# Mutating a minibinder against nuclear transport factor 2

The target is nuclear transport factor 2 from Hexamita inflata.

Target sequence: MNFDTLAQQFTQFYYSVFSVRQQRVTLINNYMPQCNAVYNGRLYKDHAGLNQLFSARFALGDLQINPTSICACPAGDAVMINVLGNLVEQTGLRAIFSQSFLLVGDGAGNFSIMSDIFAIEMLPEVQQQQMQ

Starting binder sequence: MKEEERKELIRYISRKLWEIEDEVADLLEEILEGDFSKEEKKEKIEDNAKKFFEAIKKLFKKAKGYPEAQKLIKKFFKLIPDKLKDFTKEFIED

Computed backbone of the complex, before any changes:
């Protein structure tokens, strides 16, 4: 198993769907029915918790998501993926984020999210990057 | 000194807009978790929508003369009502 390739493919898929407001909720199907998702320290359990998280907490619109570091590590039969990056909300607000996934396999080459830790922090100096 | 003033204003506006997003999320979670009637849920959304609109309007006025700050705020006038409308259709109206 090539963990780096898995991490690249998974994160490309995940963020391509997550970035589109109307499609975002479909990612719930990629989580184990009994999963833990943590958003800035708040725990949302199982698909019911994810429905609450995706319906209430996530951004008002589309996102532009730019992963800058993607790392993978085997964890027994699971794979841990760590992502650092930045994002721009449709509103124009900018943030940095970190996200960790624990992916568990089904024995047939498919993976589902058992654990997800997502942290986001506002970037107060968004304007300097454009330079004029 | 104008550049430092501009940076401080952008930082302040950005922080306030993030706070408004959190308040919207808090409202929606309260509605999903709470034991409210359909009418109570709609009233909560209407009352808070007025509050969000006034908060956004105050920020827009504070950003007068700073087009990049006003551009940042301007999208909230549409995106927040759109989010509240979509939420109402999905989770409140049967």
């Amino acid at each position: 198993m090539n963990f780096d390739t898995l991490a690249q493919q998974f994160t490309q898929f995940y963020y391509s769907v997550f970035s589109v407001r109307q499609q975002r909720v479909t990612l719930i199907n990629n989580y184990m029915p009994q999963c833990n998702a943590v958003y800035n320290g708040r725990l949302y359990k199982d698909h019911a918790g994810l429905n609450q998280l995706f319906s209430a907490r996530f951004a008002l619109g589309d996102l532009q998501i730019n992963p800058t570091s993607i790392c993978a590590c085997p964890a027994g039969d699971a794979v841990m993926i760590n992502v650092l990056g930045n994002l721009v909300e449709q509103t124009g607000l900018r943030a940095i984020f970190s996200q960790s996934f624990l992916l568990v396999g089904d024995g047939a080459g498919n993976f589902s999210i058992m654990s997800d830790i997502f942290a986001i922090e506002m970037l107060p100096e968004v304007q300097q990057q454009q330079m004029q | 000194m104008k550049e430092e003033e501009r940076k401080e204003l952008i930082r302040y506006i950005s922080r306030k807009l993030w706070e408004i997003e959190d308040e919207v999320a808090d409202l929606l979670e309260e509605i999903l978790e709470g034991d409210f009637s359909k009418e109570e849920k709609k009233e909560k959304i209407e009352d808070n929508a007025k509050k969000f609109f006034e908060a956004i309007k105050k920020l827009f006025k504070k950003a007068k003369g700073y087009p990049e700050a006003q551009k940042l705020i301007k999208k909230f006038f549409k995106l927040i009502p759109d989010k509240l409308k979509d939420f109402t259709k999905e989770f409140i109206e049967d």

All structures and changes in binding described here are computed predictions, not laboratory measurements.

## Design 1

Q: Does p.Leu32Met render the binder less effective at binding the target?

A: No, it is predicted to be more effective. In the binder's first helix, Leu32 rests against the target's Gln52. Methionine keeps that contact and adds Ser55, probably because its longer, flexible chain reaches further along the target helix. This becomes the best design so far.

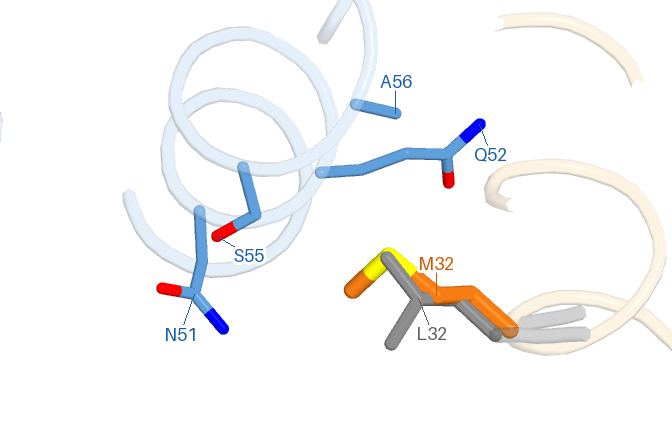
The p.Leu32Met site, with the old side chain gray, the new one orange, and target residues Asn51, Gln52, Ser55 and Ala56 blue. In every panel, a dashed line is a polar contact in that particular model; a bond that most other predictions lack is treated as absent in the text.

## Design 2

Q: Would p.Glu21Lys be a step backward for this binder?

A: No, the prediction is more like standing still. Glu21, in the first helix, touches the target's Leu60 and lies near its like-charged Glu89. Lysine keeps the Leu60 contact and forms a salt bridge with Glu89. Losses elsewhere, including a hydrogen bond to target Gln52, may offset the better charge match. The mutation is not kept.

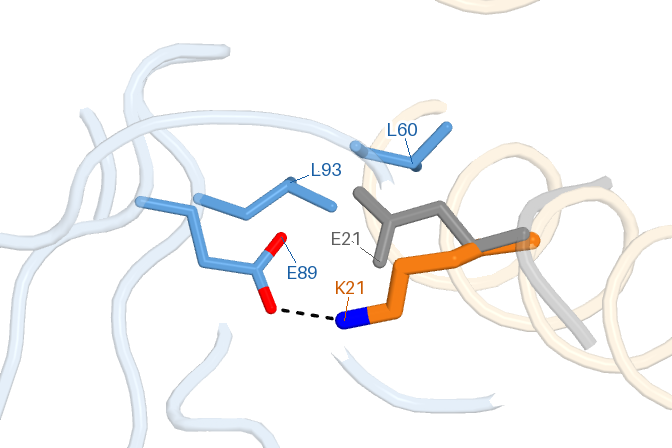
The p.Glu21Lys site with target Leu60, Glu89 and Leu93.

## Design 3

Q: What is the impact of p.Ile10Tyr, p.Glu21Ile, p.Leu72Phe and p.Asp86Tyr on binding strength?

A: Predicted strength decreases sharply. In the binder's third helix, uncharged Tyr86 loses aspartate's salt bridge to target Arg21, and Phe72 keeps target Leu93 but loses Val126. In the first helix, Ile21 gives up target Leu60, while position 10 remains marginal. The blame cannot be divided, and Design 1 stays ahead.

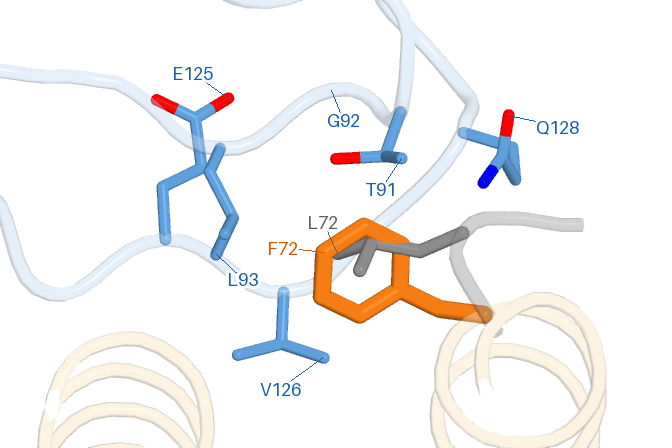
The p.Leu72Phe site with target Gly92, Leu93 and Val126.

## Design 4

Q: What do p.Trp18Ile, p.Ala25Trp and p.Asp26Tyr do to affinity for the target?

A: They greatly lower predicted affinity, leaving no reliable binding position. These first-helix mutations shrink the tryptophan lying on target Leu93 and Met122, put a bulky ring beside target Arg57, and remove the charge that pairs with that arginine. Any could be harmful, and none is kept.

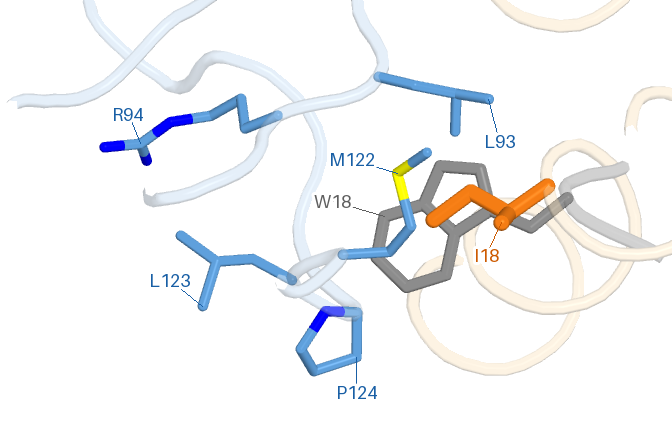
The p.Trp18Ile site, overlaid on the earlier pose, with target Leu93 and Met122.

## Design 5

Q: Do p.Glu21Tyr, p.Glu33His, p.Leu72Ile and p.Leu79Val strengthen, weaken or preserve binding?

A: They weaken it greatly, by this estimate. Tyr21 gains contacts, including a hydrogen bond to target Glu89, but His33 loses the one to target Gln52. Ile72 leaves the target's hydrophobic Leu93, and Val79 trades target Leu60 and Gln90 for Thr91. The whole binder shifts, and the set is dropped.

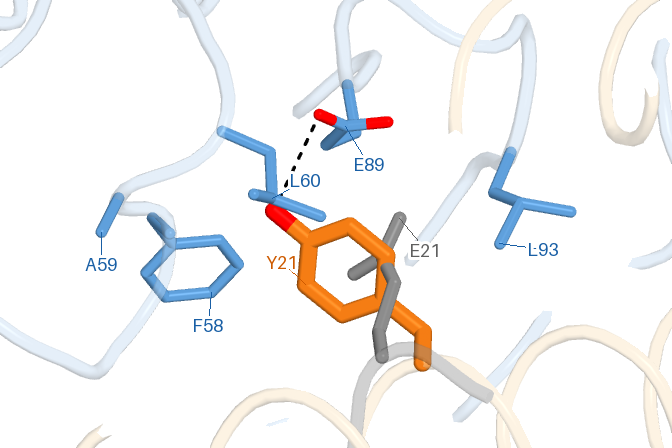
The p.Glu21Tyr site with target Phe58, Leu60, Glu89 and Leu93.

## Design 6

Q: Do p.Ala25Ser, p.Leu28Asn and p.Phe87Tyr strengthen the binder's hold on the target?

A: No, predicted binding gets much weaker, with no dependable placement. Binder Ala25 and Leu28 lie against target Arg57 and Ala56, while Phe87 only grazes Ser55. All three replacements are more polar, which may suit this contact surface poorly. Design 1 remains the best so far.

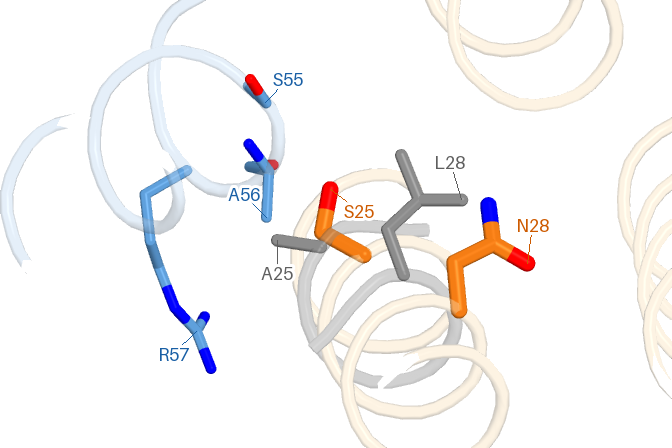
The p.Ala25Ser and p.Leu28Asn sites, overlaid on the earlier pose, with target Ser55, Ala56 and Arg57.

## Design 7

Q: Do p.Glu19Asp, p.Glu21Lys and p.Leu79Val make the binder less effective?

A: No, more effective, according to the prediction. Lys21 again pairs with target Glu89. The shorter Val79, in the third helix, keeps target Gln90 and exchanges Leu60 for Thr91, while position 19 has no lasting contact either way. Binder Asp26 also gains a salt bridge to target Arg42. Lysine alone made little difference, so the gain seems to need one or both companions. All three mutations carry forward in the best design so far.

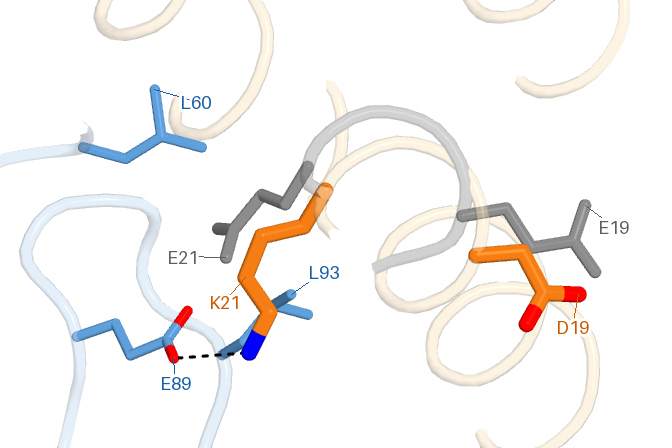
The p.Glu21Lys and p.Glu19Asp sites with target Leu60, Glu89 and Leu93.

## Design 8

Q: Would p.Glu3Met, p.Arg15Val, p.Lys21Asp and p.Val79His be a step backward?

A: Yes, modelled binding worsens greatly and the binder shifts. Asp21 replaces the salt bridge to target Glu89 with a like charge, and short Val15 hardly reaches target Met122. His79 swaps target Gln90 for Leu60, and Met3 loses a faint contact. None is kept.

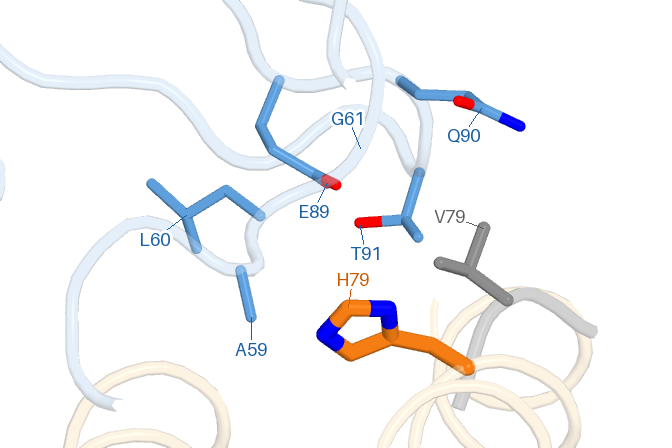
The p.Val79His site with target Leu60, Gln90 and Thr91.

## Design 9

Q: How do p.Lys21Glu, p.Ala25Met and p.Glu90Gln affect binding strength?

A: Computed strength falls steeply, and no convincing complex emerges. The mutations remove the charges that pair binder Lys21 with target Glu89 and binder Glu90 with target Arg21. Met25 may also crowd target Arg57. Design 7 stays ahead.

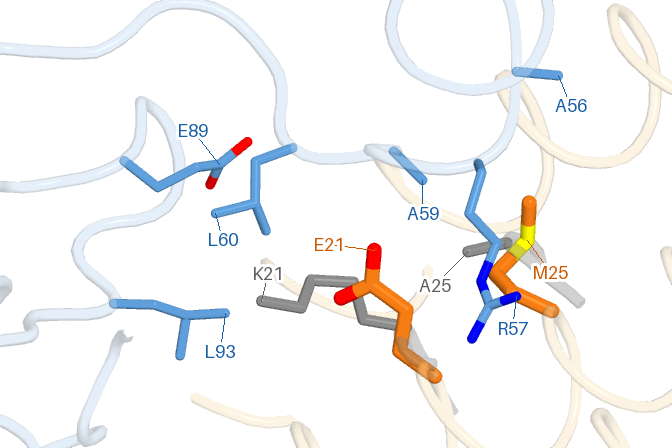
The p.Lys21Glu and p.Ala25Met sites, overlaid on the earlier pose, with target Arg57, Leu60 and Glu89.

## Design 10

Q: What do p.Glu3Asp, p.Asp22Asn, p.Phe76Tyr and p.Glu90Tyr do to affinity?

A: They lower it, in the model. Neutral Asn22 and Tyr90 lose salt bridges to target Arg57 and Arg21, respectively, though Tyr90 hydrogen-bonds to target Asn51. In the third helix, Tyr76 trades target Leu93 for Leu60. Position 3 had little contact to lose. The lost charge pairs may contribute, and the set is discarded.

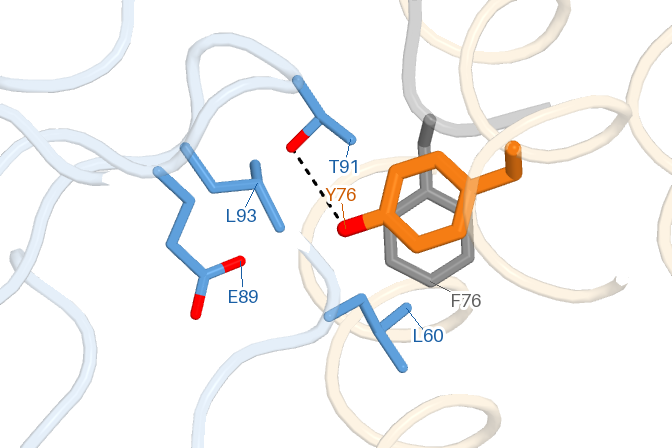
The p.Phe76Tyr site with target Leu60, Thr91 and Leu93.

## Design 11

Q: Is binding strengthened, weakened or preserved by p.Val24Leu, p.Leu28Glu and p.Glu90Leu?

A: Weakened, by this estimate. Glu28 hydrogen-bonds to target Ser55 but brings a charge against the nonpolar Ala56. Leu90 cannot form the salt bridge to target Arg21, and Leu24 loses valine's slight touch on target Leu60. Design 7 is retained.

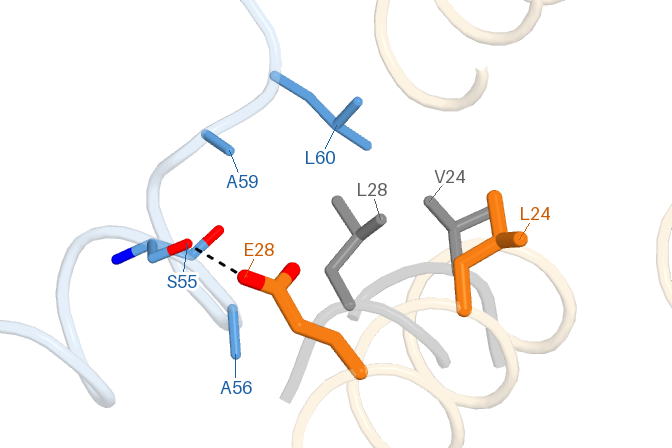
The p.Leu28Glu and p.Val24Leu sites with target Ser55, Ala56 and Leu60.

## Design 12

Q: Does p.Leu28Gln strengthen how the binder holds onto the target?

A: No, binding is predicted to get much weaker. Leucine sits against the methyl group of target Ala56, which glutamine only brushes, and nearby binder Met32 loses target Asn51 and Ser55. This lone mutation suggests that position 28 needs a hydrophobic side chain, consistent with the asparagine and glutamate designs. Leucine stays.

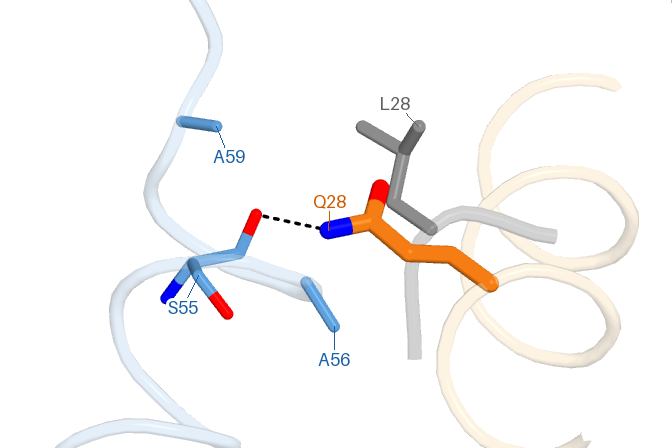
The p.Leu28Gln site with target Ser55, Ala56 and Ala59.

## Design 13

Q: Do p.Leu28Trp, p.Glu29Val and p.Leu72Thr render the binder less effective?

A: Yes, far less effective in the prediction, and the binder shifts. Val29 cannot reproduce glutamate's salt bridges to target Arg42 and Arg57 or its hydrogen bond to Tyr44. Trp28, perhaps too bulky, makes no lasting contact, and Thr72 comes off target Gly92. None carries forward.

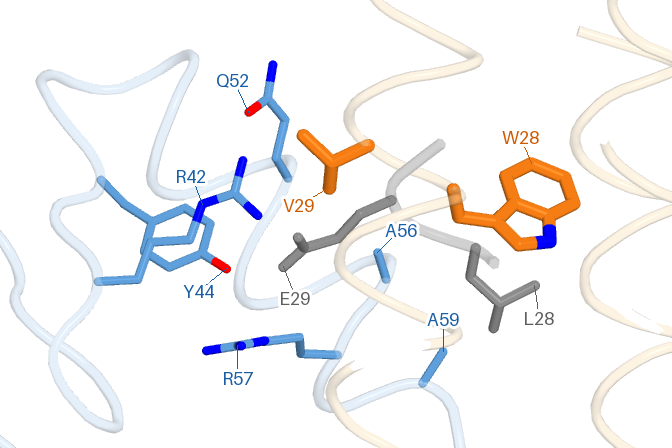
The p.Glu29Val and p.Leu28Trp sites with target Arg42, Tyr44, Ala56 and Arg57.

## Design 14

Q: Would p.Arg11Lys, p.Lys21Met, p.Met32Leu and p.Ile80Thr set this binder back?

A: Yes, predicted binding worsens greatly, with no trustworthy pose. Met21 cannot pair with target Glu89, Leu32 undoes the earlier gain, and Thr80 puts a polar group where isoleucine met target Leu60. Binder Arg11 had only faint contacts. Design 7 remains in front.

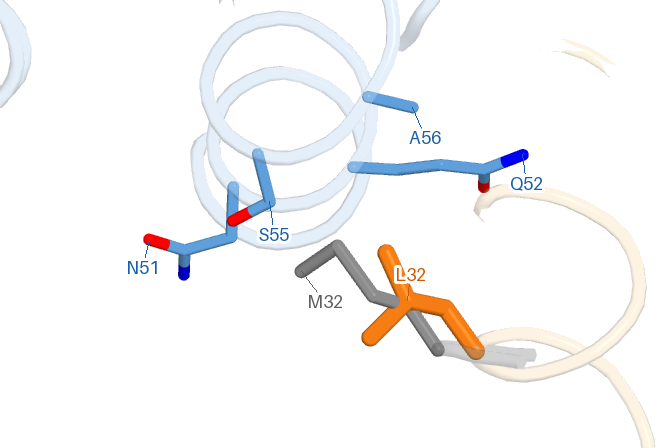
The p.Met32Leu site with target Asn51, Gln52 and Ser55.

## Design 15

Q: What impact do p.Lys21Ser, p.Ile31Val, p.Glu68Pro and p.Lys75Gln have on binding strength?

A: Expected strength decreases sharply, and the binder adopts a different pose. Short Ser21 loses target Leu60 and Glu89, while Gln75 hydrogen-bonds to the backbone of target Thr91. Positions 31 and 68 had no stable contacts, though proline could disturb the third helix. The set is dropped.

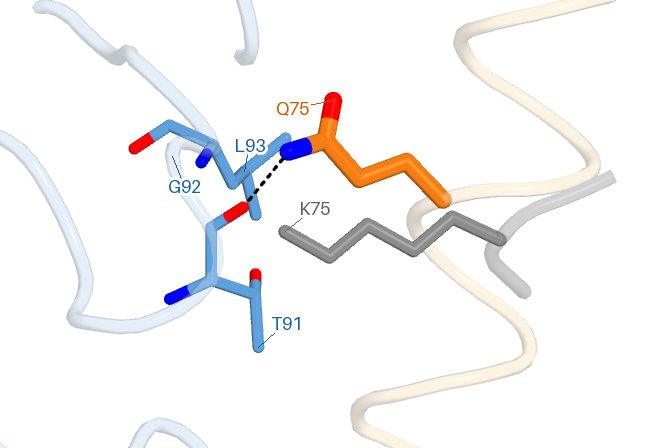
The p.Lys75Gln site, with the old binder overlaid on the new pose, beside target Thr91, Gly92 and Leu93.

## Design 16

Q: What do p.Asp22Ser, p.Glu68Met and p.Lys75Leu do to the binder's affinity?

A: They lower computed affinity greatly, leaving the binder's placement uncertain. Ser22 removes the charge paired with target Arg57, and branched Leu75 replaces the lysine lying along target Thr91 and Gly92. Position 68 had no regular target partner. No single cause is identifiable, and none is kept.

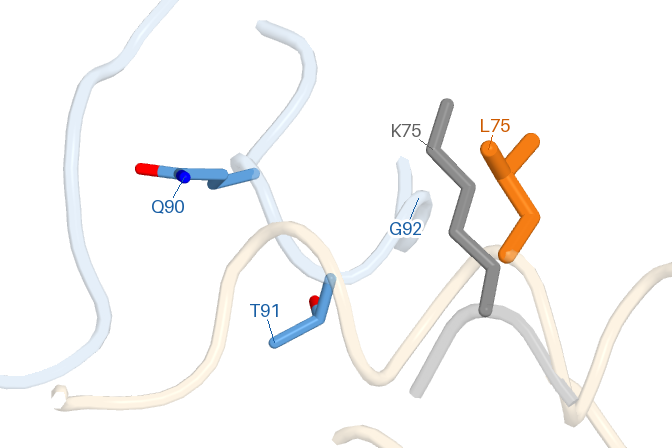
The p.Lys75Leu site, overlaid on the earlier pose, with target Gln90, Thr91 and Gly92.

## Design 17

Q: What is the best estimate of whether p.Leu72Phe strengthens, weakens or preserves binding?

A: It weakens it greatly, by this estimate, and no reliable pose is found. Binder Leu72 rests on target Gly92, where a rigid aromatic ring may fit poorly. The smaller threonine and the isomer isoleucine also appeared in poorer designs, so shape may matter as much as size. Leucine stays.

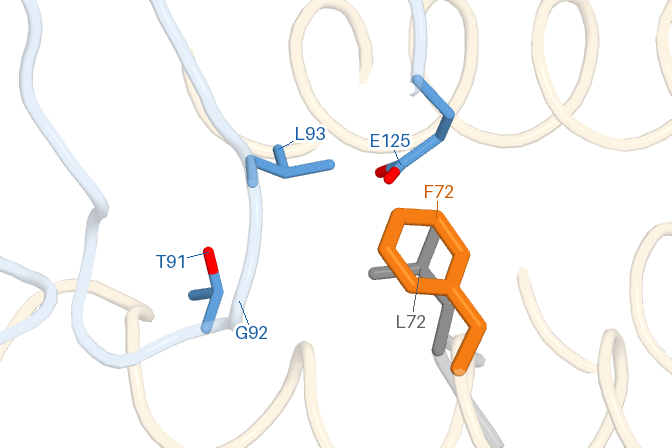
The p.Leu72Phe site, overlaid on the earlier pose, with target Thr91, Gly92 and Leu93.

## Design 18

Q: Do p.Lys7Arg, p.Lys78Asp and p.Glu90Asp tighten the binder's hold?

A: No, modelled binding gets much weaker and the binder shifts. Asp90 keeps its charge but loses the salt bridge to target Arg21, perhaps because it is shorter. Positions 7 and 78 have no lasting target contact before or after, so contacts cannot explain any part they play. Design 7 is retained.

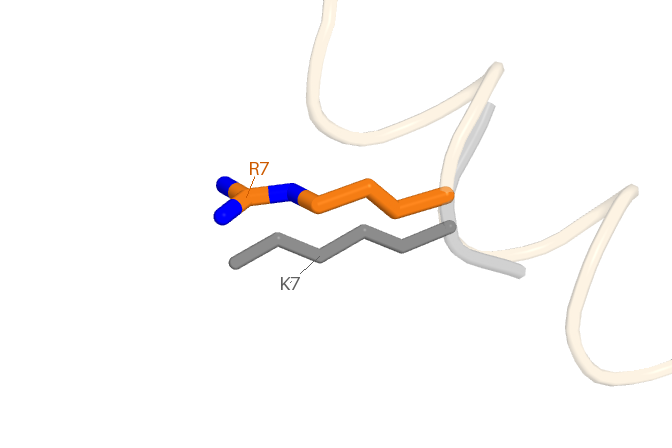
The p.Lys7Arg site, with the old binder overlaid on the new pose and no target residue close enough to draw.

## Design 19

Q: Do p.Lys75Arg, p.Pro81Lys, p.Lys83Ser and p.Phe91Ile render the binder less effective?

A: No, it is predicted to be more effective. All four lie in the third helix. Arg75 keeps target Thr91 and Gly92 and adds a hydrogen bond to the Gln90 backbone. Ser83 removes a positive charge near target Arg21 and hydrogen-bonds to the Ala59 backbone, while binder Asp86 gains a salt bridge to that arginine. Lys81 has no steady contact, though replacing proline may stabilize the helix, and Ile91 only skims target Ser55. The four are kept together, with no individual credit.

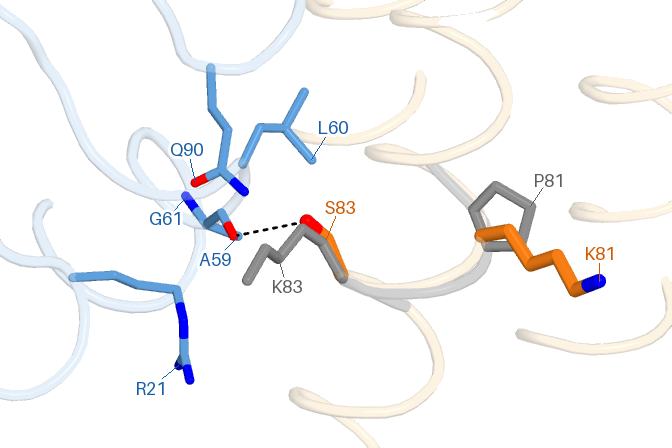
The p.Lys83Ser and p.Pro81Lys sites with target Arg21, Ala59 and Leu60.

## What this target wants from a binder

Design 19 is the best overall, with a confidently modelled interface and predicted binding far better than the starting binder's. It combines the mutations of Designs 1, 7 and 19.

Final binder sequence: MKEEERKELIRYISRKLWDIKDEVADLLEEIMEGDFSKEEKKEKIEDNAKKFFEAIKKLFKKAKGYPEAQKLIKRFFKVIKDSLKDFTKEIIED

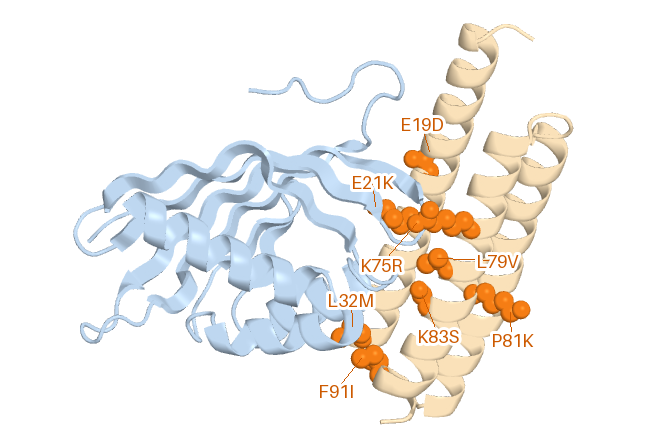
The final complex, with the target pale blue, the binder pale orange and side chains that differ from the start as orange spheres.

The predictions favor well-fitted hydrophobic side chains on the binder's first and third helices. Binder Leu28 covers target Ala56, Met32 reaches along Asn51, Gln52 and Ser55, and Leu72 meets Gly92. Single mutations support these choices directly. Binder Trp18 spreads over target Leu93, Ile120 and Met122, Phe76 also meets Leu93, and Val79 and Ile80 cover Leu60.

Around these contacts, the predictions favor complementary charges: binder Asp26 and Glu29 for target Arg42 and Arg57, and binder Asp86 and Glu90 for target Arg21. Binder Lys21 pairs with target Glu89, although it brings no clear gain alone. Binder Arg75 and Ser83 supply hydrogen bonds to the backbone of target loops.

The clearest things to avoid are a polar residue at binder position 28 and phenylalanine at 72. Shrinking Trp18, replacing the small Ala25, or altering the acids at 26, 29, 86 and 90 also accompanies poorer predictions, though only in combination with other mutations.